Side-chain changes in a nanobody against a bacterial HAD-superfamily hydrolase

The target is a bacterial HAD-superfamily hydrolase, subfamily IA, variant 1: MAKAVLFDLDGTLLDRDTSIKQFVAAQYDRLITHLNHISKANYISRFIELDCHGHVWKDKVYRELVAEFEIREVSWQALLQDYETQFQGHCVPFPFLVEMLTRLKQQGYSLGIVSNGLGTFQTRAIEGLGIQDYFEVILISEIEQVRKPQAEIFHRAAKRLGVIAKNSVFIGDHPEADIMGAKNVEMKAIWKRSLHWQEAKGADAIIDELDEIPSILQQFESSC

The starting nanobody, numbered sequentially along its chain, is: EVQLVESGGGLVKPGGSLRLSCAASGFTFSNYDMAWFRQAPGKEREFVSAISSGGKIVYADSVKGRFTISRDNAKNSLYLQMNSLRAEDTAVYYCAAFLLTLRYISPSYWGQGTLVTVSS

Modelled complex:
Amino acid sequence: MAKAVLFDLDGTLLDRDTSIKQFVAAQYDRLITHLNHISKANYISRFIELDCHGHVWKDKVYRELVAEFEIREVSWQALLQDYETQFQGHCVPFPFLVEMLTRLKQQGYSLGIVSNGLGTFQTRAIEGLGIQDYFEVILISEIEQVRKPQAEIFHRAAKRLGVIAKNSVFIGDHPEADIMGAKNVEMKAIWKRSLHWQEAKGADAIIDELDEIPSILQQFESSC
Amino acid sequence: EVQLVESGGGLVKPGGSLRLSCAASGFTFSNYDMAWFRQAPGKEREFVSAISSGGKIVYADSVKGRFTISRDNAKNSLYLQMNSLRAEDTAVYYCAAFLLTLRYISPSYWGQGTLVTVSS
């Protein structure tokens, strides 16, 4: 039987920290005639601080930036729209992404994405990475009206891949949403190590790089 | 269709000068902010200079005092006069355009680039 492998997006496939820094730097440079009263370093660092690793809505981030830096020639709505449409061009993958996905497809795995986030934005990020064709299913929490770590989204993803949860592997960086969520539905869970978290209790394996995944999956098959 | 076509690149000795041009078409040039960016081999693209639709000019610190940006709205053209060229100015130079209003930032339009090589 084919096995399913499900992935988180942000912090697992997409290097969000690098992607955000690249986007914000580019936004500043494109708008420099309107932003030059602010140093580039201050604009970037303050955006990253206010973004709080993606946990703060970008409308709030841009409202605060405009107010704090007294940006008068462009509205926070225009900056937000620029973010939503242009971030797609700044999506930086983690190393070995395409190589890893190619190997898993060649080994006969069914692949899916399960992402907590906004539907259009996450779809554009997947397109920006150029990886959409590797995945048979893509579930985004806003579209599904259910989010990780709720059991339903994991079961729904597995069902759409034609498998049950206990025959699936989930790979993510978030200790609770990804690892605990996957373990609660009896998936095997691979934790991609992140500087934002100290540990992910219950993980069946830990990786630092995406190219470690194929051998770990073969180990899982051997121990069944 | 929007087109930006750079020209004027070439090989020049350190201390020399070049004048880059960017011919624009497919939009109302006078309404757009215009900029020069450059990308050296193995490096990220970096800002060089910009001139807004209203005539406000900004230079990167590394080129200030050596480069002069200008625009000619009647000819739909953007220029970069580069003086006192250094080896570190070697790069592909790109013309860029975008429309900014209070409520909207257009997609960025980019030219194909023109190569500037500063070498002994």
């Amino acid at each position: 039987m084919a096995k399913a492998v499900l992935f988180d997006l942000d912090g697992t496939l997409l290097d969000r920290d690098t992607s955000i820094k690249q986007f914000v730097a580019a936004q500043y440079d494109r708008l420099i005639t309107h932003l030059n009263h602010i140093s580039k370093a201050n604009y970037i660092s303050r955006f990253i601080e206010l973004d709080c690793h993606g946990h703060v809505w970008k409308d709030k981030v841009y409202r605060e930036l405009v107010a704090e830096f007294e940006i008068r020639e462009v509205s926070w709505q225009a900056l937000l729209q620029d973010y939503e449409t242009q971030f797609q061009g700044h999506c930086v993958p983690f190393p070995f992404l395409v190589e890893m996905l190619t190997r898993l497809k060649q080994q006969g795995y069914s692949l899916g994405i399960v992402s907590n986030g906004l539907g259009t934005f996450q779809t554009r990020a997947i397109e920006g990475l150029g990886i959409q064709d590797y995945f048979e299913v893509i579930l985004i929490s806003e579209i599904e009206q259910v989010r990780k770590p709720q059991a339903e989204i994991f079961h729904r993803a597995a069902k759409r891949l034609g498998v049950i949860a206990k025959n699936s592997v989930f790979i993510g960086d978030h200790p609770e949403a990804d690892i605990m969520g996957a373990k609660n539905v009896e998936m095997k869970a691979i934790w991609k190590r992140s500087l934002h978290w100290q540990e992910a209790k219950g993980a069946d394996a830990i990786i630092d790089e995406l190219d470690e995944i194929p051998s770990i999956l073969q180990q899982f098959e051997s121990s069944c | 269709e929007v087109q930006l076509v750079e020209s004027g690149g070439g090989l020049v000795k350190p201390g020399g000068s070049l004048r880059l041009s960017c011919a624009a078409s497919g939009f109302t040039f006078s309404n757009y902010d215009m900029a020069w960016f450059r990308q050296a081999p193995g490096k990220e693209r970096e800002f060089v200079s910009a001139i807004s639709s209203g005539g406000k000019i900004v230079y990167a610190d590394s080129v200030k005092g050596r480069f002069t940006i200008s625009r000619d709205n009647a000819k739909n053209s953007l220029y970069l006069q580069m003086n006192s060229l250094r080896a570190e100015d070697t790069a592909v130079y790109y013309c860029a355009a975008f429309l900014l209003t209070l409520r909207y930032i257009s997609p960025s339009y980019w030219g194909q680039g023109t190569l500037v090589t500063v070498s002994s």

All structures and binding changes here come from a computational model, and none is measured.

Problem. The binder's Lys56, in CDR2, lies against target Thr33 and hydrogen-bonds to its backbone and to Asn36. Is binding enhanced by Lys56Tyr?

Solution. No, it is predicted to be greatly diminished, and the mutant cannot be placed reliably. A rigid ring probably cannot reproduce the hydrogen bonds of a long, flexible donor. The starting design remains the baseline.

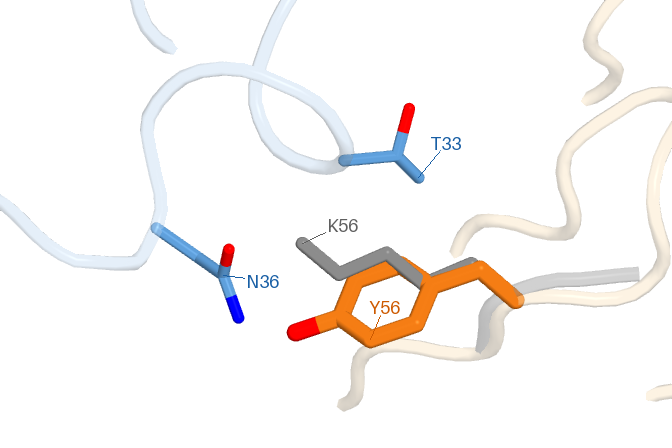
Lys56Tyr overlaid on the baseline pose, with the old side chain gray, the new one orange, and target Thr33 and Asn36 blue. These views use one predicted model apiece and draw its polar contacts as dashes; a bond that most other predictions lack is treated as absent in the text.

Problem. In CDR3, the binder's Leu100 rests against target His34 and Val74. What happens to binding in the Leu100Tyr mutant?

Solution. It likely goes down, and the model settles on no clear arrangement. Tyrosine may be too long or too polar for this spot, so leucine stays.

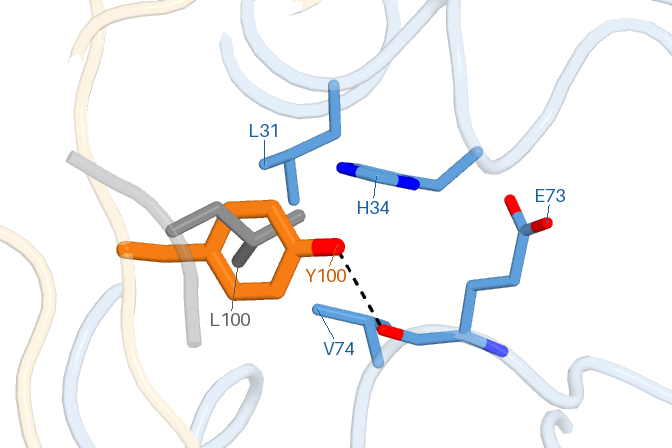
Leu100Tyr with target Leu31, His34, Glu73 and Val74.

Problem. The binder's Arg103, also in CDR3, only grazes target Ser75 and Ala78. Would Arg103Tyr be a stronger or a weaker candidate for binding?

Solution. Stronger, the model suggests. Tyrosine settles against Ser75, and its flat ring plausibly offers a steadier surface than a mobile arginine does. Arg103Tyr joins the baseline.

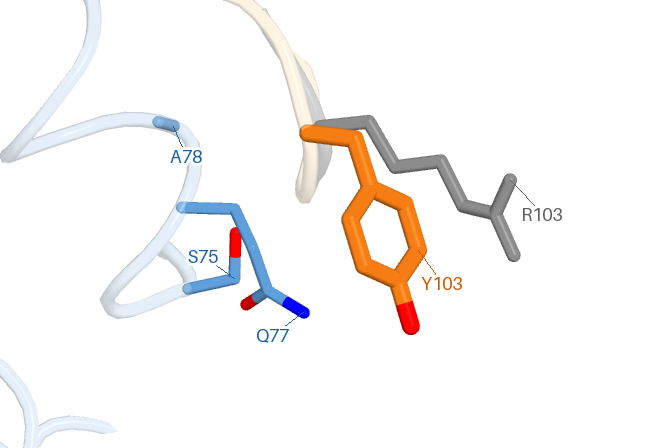
Arg103Tyr with target Ser75, Gln77 and Ala78.

Problem. Ile105 of CDR3 nestles among target Leu31, Val74, Ala78, Leu79 and Asp82, while its backbone hydrogen-bonds to Gln81. Does Ile105Asn favour binding or disfavour it?

Solution. It strongly disfavours predicted binding and leaves no trustworthy complex. This patch is mostly hydrophobic, so an amide would probably give up water without finding good partners. Isoleucine is kept.

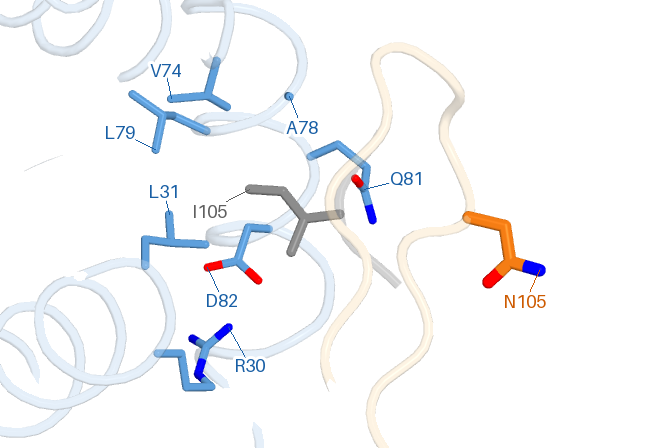
Ile105Asn overlaid on the baseline pose, with target residues including Leu31, Val74, Ala78 and Leu79.

Problem. In the current baseline, the binder's Leu100 touches target Leu31 as well as His34 and Val74. Is Leu100Ser predicted to bind more strongly?

Solution. No, it appears to bind far more weakly, with its placement uncertain. Small, polar serine presumably leaves hydrophobic surface uncovered. Taken with tyrosine, this suggests a need for a medium-sized aliphatic side chain, and the baseline stands.

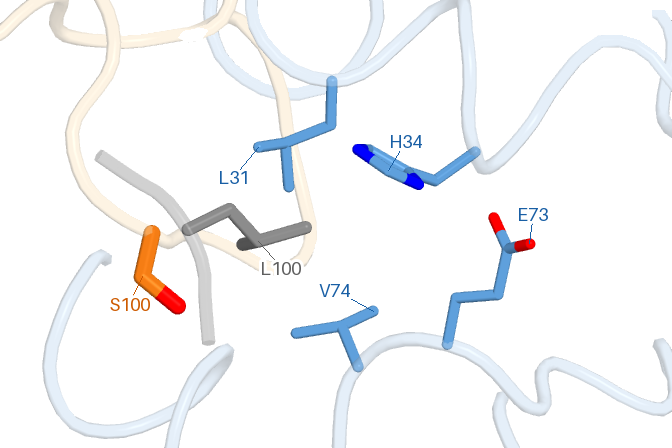
Leu100Ser overlaid on the baseline pose, with target Leu31, His34, Glu73 and Val74.

Problem. Tyr104 of CDR3 leans on target Gln81. Is binding enhanced by Tyr104Asn?

Solution. No, it is sharply diminished in the model, which finds no dependable fit. Asparagine is probably too short to replace the broad face of the ring, and the change is dropped.

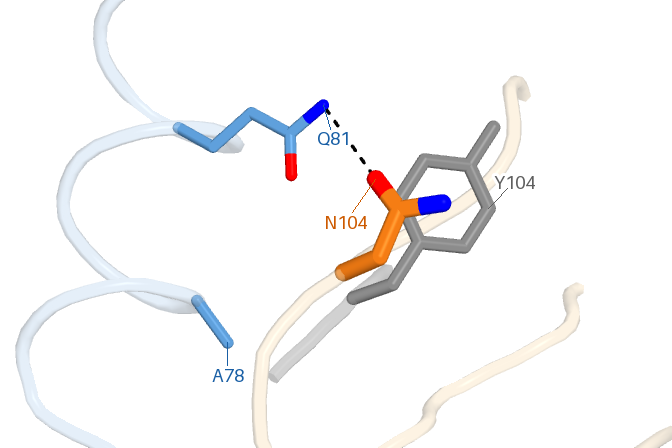
Tyr104Asn with target Ala78 and Gln81.

Problem. Suppose the same binder tyrosine, lying against target Gln81, gives way to an aliphatic residue. What happens to binding with Tyr104Leu?

Solution. It is expected to go down. Leucine only brushes target Ala78 and Gln81, and the binder's Ile105 loses its backbone hydrogen bond to Gln81. The ring may both supply contact and position its neighbour, so that hydrophobicity alone falls short. Tyrosine stays.

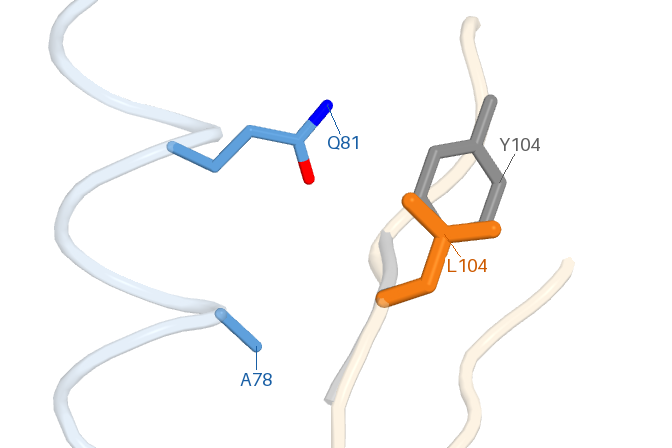
Tyr104Leu with target Ala78 and Gln81.

Problem. Thr101 of CDR3 makes only glancing contact with target Glu73 and Val74. Would Thr101Arg be a stronger or a weaker candidate?

Solution. Much weaker, by prediction, with no convincing docked structure. Threonine's sparse contacts do not explain so large a loss, though the loop may need a compact residue here. The baseline keeps threonine.

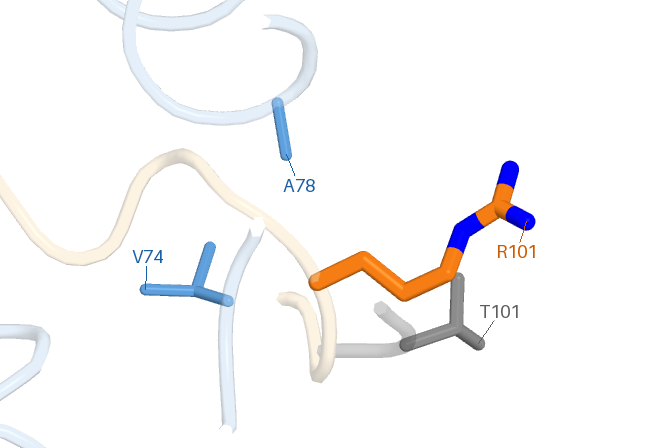
Thr101Arg overlaid on the baseline pose, with target Val74 and Ala78.

Problem. Pro107 of CDR3 just reaches target Gln86. Does Pro107Tyr favour binding or disfavour it?

Solution. It heavily disfavours computed binding, and the binder's position becomes doubtful. That faint contact cannot account for the result; perhaps there is no room for a bulky ring. Proline remains.

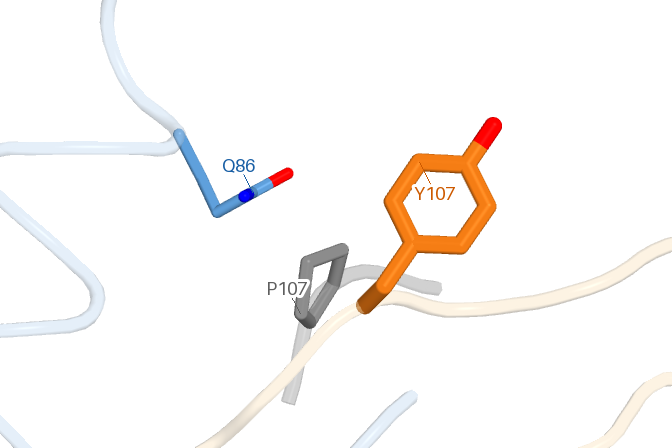
Pro107Tyr with target Gln86.

Problem. Back in CDR2, the binder's Ser52 sits against target Thr33. Is Ser52His predicted to bind more strongly?

Solution. No, it appears to bind much more weakly, and no reliable complex emerges. Serine probably allows a close approach to Thr33 that an imidazole ring would obstruct. The change is set aside.

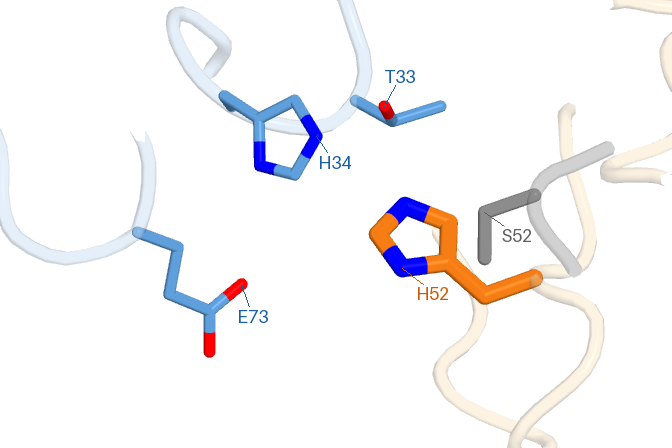
Ser52His with target Thr33, His34 and Glu73.

Problem. Ser108 of CDR3 has only a light contact with target Arg30. Is binding enhanced by Ser108Pro?

Solution. Yes, it is predicted to be enhanced. Proline presses against target Arg30 and Gln86. Its ring adds nonpolar surface and restricts the backbone, which may hold the loop in a suitable shape. Ser108Pro enters the baseline alongside Arg103Tyr.

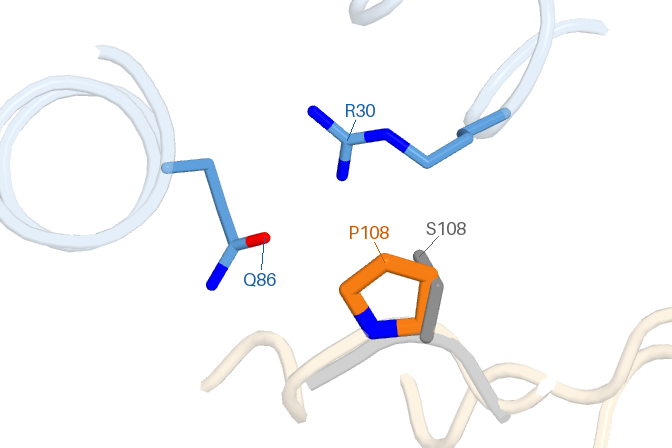
Ser108Pro with target Arg30 and Gln86.

Problem. The binder's Leu100 now lies against target Leu31 and His34. What happens to binding in the Leu100Ile mutant?

Solution. It likely goes up, according to the model. Isoleucine keeps the same partners, while the binder's Asp33 gains a hydrogen bond to target Thr33 and the binder's Ile105 loses its contact with target Val74. Branching nearer the backbone may subtly reseat the interface while preserving the size and hydrophobic character of leucine. Leu100Ile is carried forward.

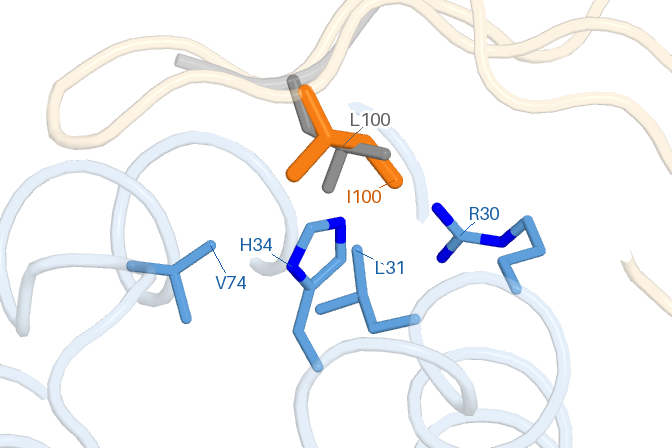
Leu100Ile with target Arg30, Leu31, His34 and Val74.

Problem. The binder's Lys56 still touches target Thr33 and hydrogen-bonds to its backbone and to Asn36. Would Lys56Arg be a stronger or a weaker candidate?

Solution. Neither; it seems equivalent in the model. Arginine preserves the Thr33 interactions and exchanges the Asn36 bond for a salt bridge with target Glu73. Unlike tyrosine, it is another long, positively charged donor, and the trade apparently comes out even. The baseline retains lysine.

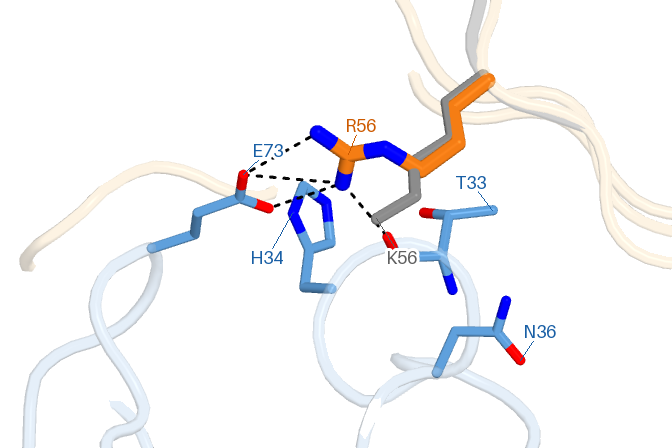
Lys56Arg with target Thr33, His34, Asn36 and Glu73.

Problem. Phe98, near the start of CDR3, rests on target Arg30. Does Phe98Ser favour binding or disfavour it?

Solution. It is predicted to disfavour binding severely, leaving the complex poorly defined. Serine probably lacks the reach to cover the arginine side chain, so phenylalanine stays.

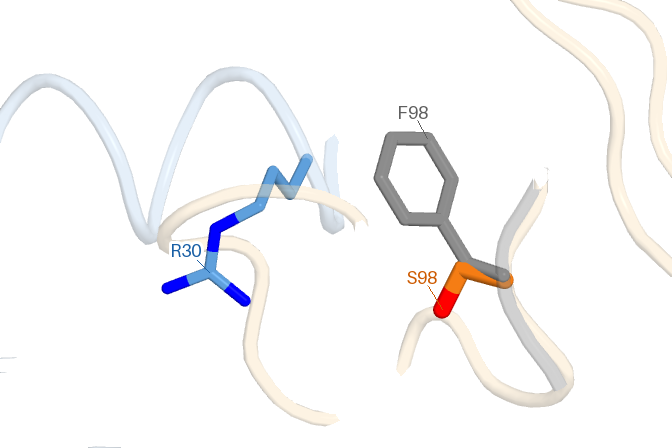
Phe98Ser overlaid on the baseline pose, with target Arg30.

Problem. Now let an acid replace the binder's Phe98 where it meets target Arg30. Is Phe98Glu predicted to bind more strongly?

Solution. No, it appears comparable. Glutamate still lies along Arg30 and adds a salt bridge to it, but also comes near the negative charge of target Asp82. Attraction and repulsion may roughly cancel. Reaching Arg30 seems to matter more than being aromatic, and the baseline is unchanged.

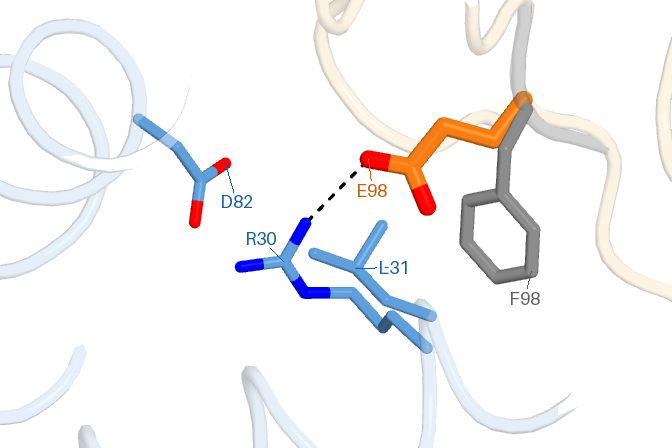
Phe98Glu with target Arg30, Leu31 and Asp82.

Problem. Consider again the binder's Pro107, which skims target Gln86. Is binding enhanced by Pro107Asn?

Solution. No, predicted binding is essentially unaltered. Asparagine hydrogen-bonds to Gln86, perhaps making up for lost rigidity. Proline is kept, although this tolerance suggests that tyrosine's difficulty here is its bulk.

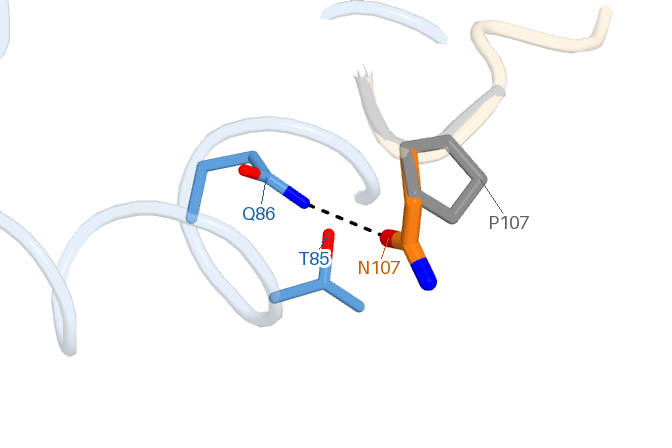
Pro107Asn with target Thr85 and Gln86.

The best design overall is Leu100Ile+Arg103Tyr+Ser108Pro, which has a confidently modelled interface and is predicted to bind far better than the start: EVQLVESGGGLVKPGGSLRLSCAASGFTFSNYDMAWFRQAPGKEREFVSAISSGGKIVYADSVKGRFTISRDNAKNSLYLQMNSLRAEDTAVYYCAAFLITLYYISPPYWGQGTLVTVSS

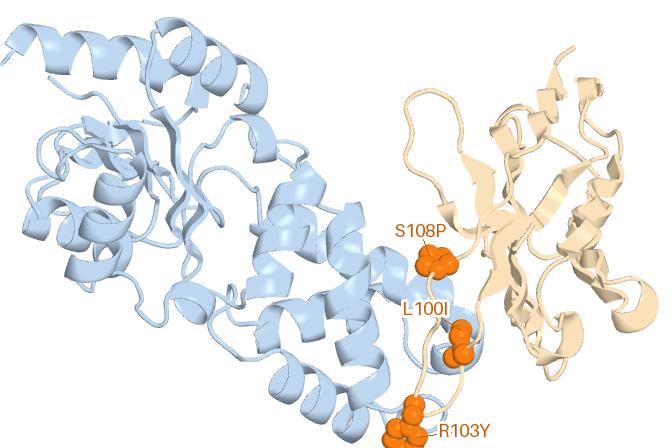
The final complex, with the target pale blue, the binder pale orange and the side chains that differ from the start as orange spheres.

What, then, does this target want? The predictions favour a CDR3 that brings medium-sized aliphatic side chains to its helices: isoleucine at binder position 100 against target Leu31 and His34, and at 105 against Leu31, Ala78, Leu79 and Asp82. The binder's Leu102 hydrogen-bonds through its backbone to target Ser75, which Tyr103 also covers. Target Arg30 is best met by proline at binder position 108 and by a side chain with reach at 98, either phenylalanine or glutamate. Tyrosine is preferred at 104, although it is not among the final model's main contacts.

Around target Thr33, the predictions favour a small residue at binder position 52 and a long, positive hydrogen-bond donor at 56. The binder's Asp33 bonds to target Thr33 and His34, while its Phe37, Phe47 and Val58 together cover target Asp29, Ile32, Thr33 and Asn36. Like Leu102, these binder positions are not probed by any mutant.

The predictions argue against small polar residues at binder positions 98, 100, 104 and 105, against the bulky rings tried at 52, 56, 100 and 107, and against arginine at 101. Nor does a new salt bridge or hydrogen bond guarantee a predicted gain: the changes favoured here are those that seem to improve the fit of shape against the target.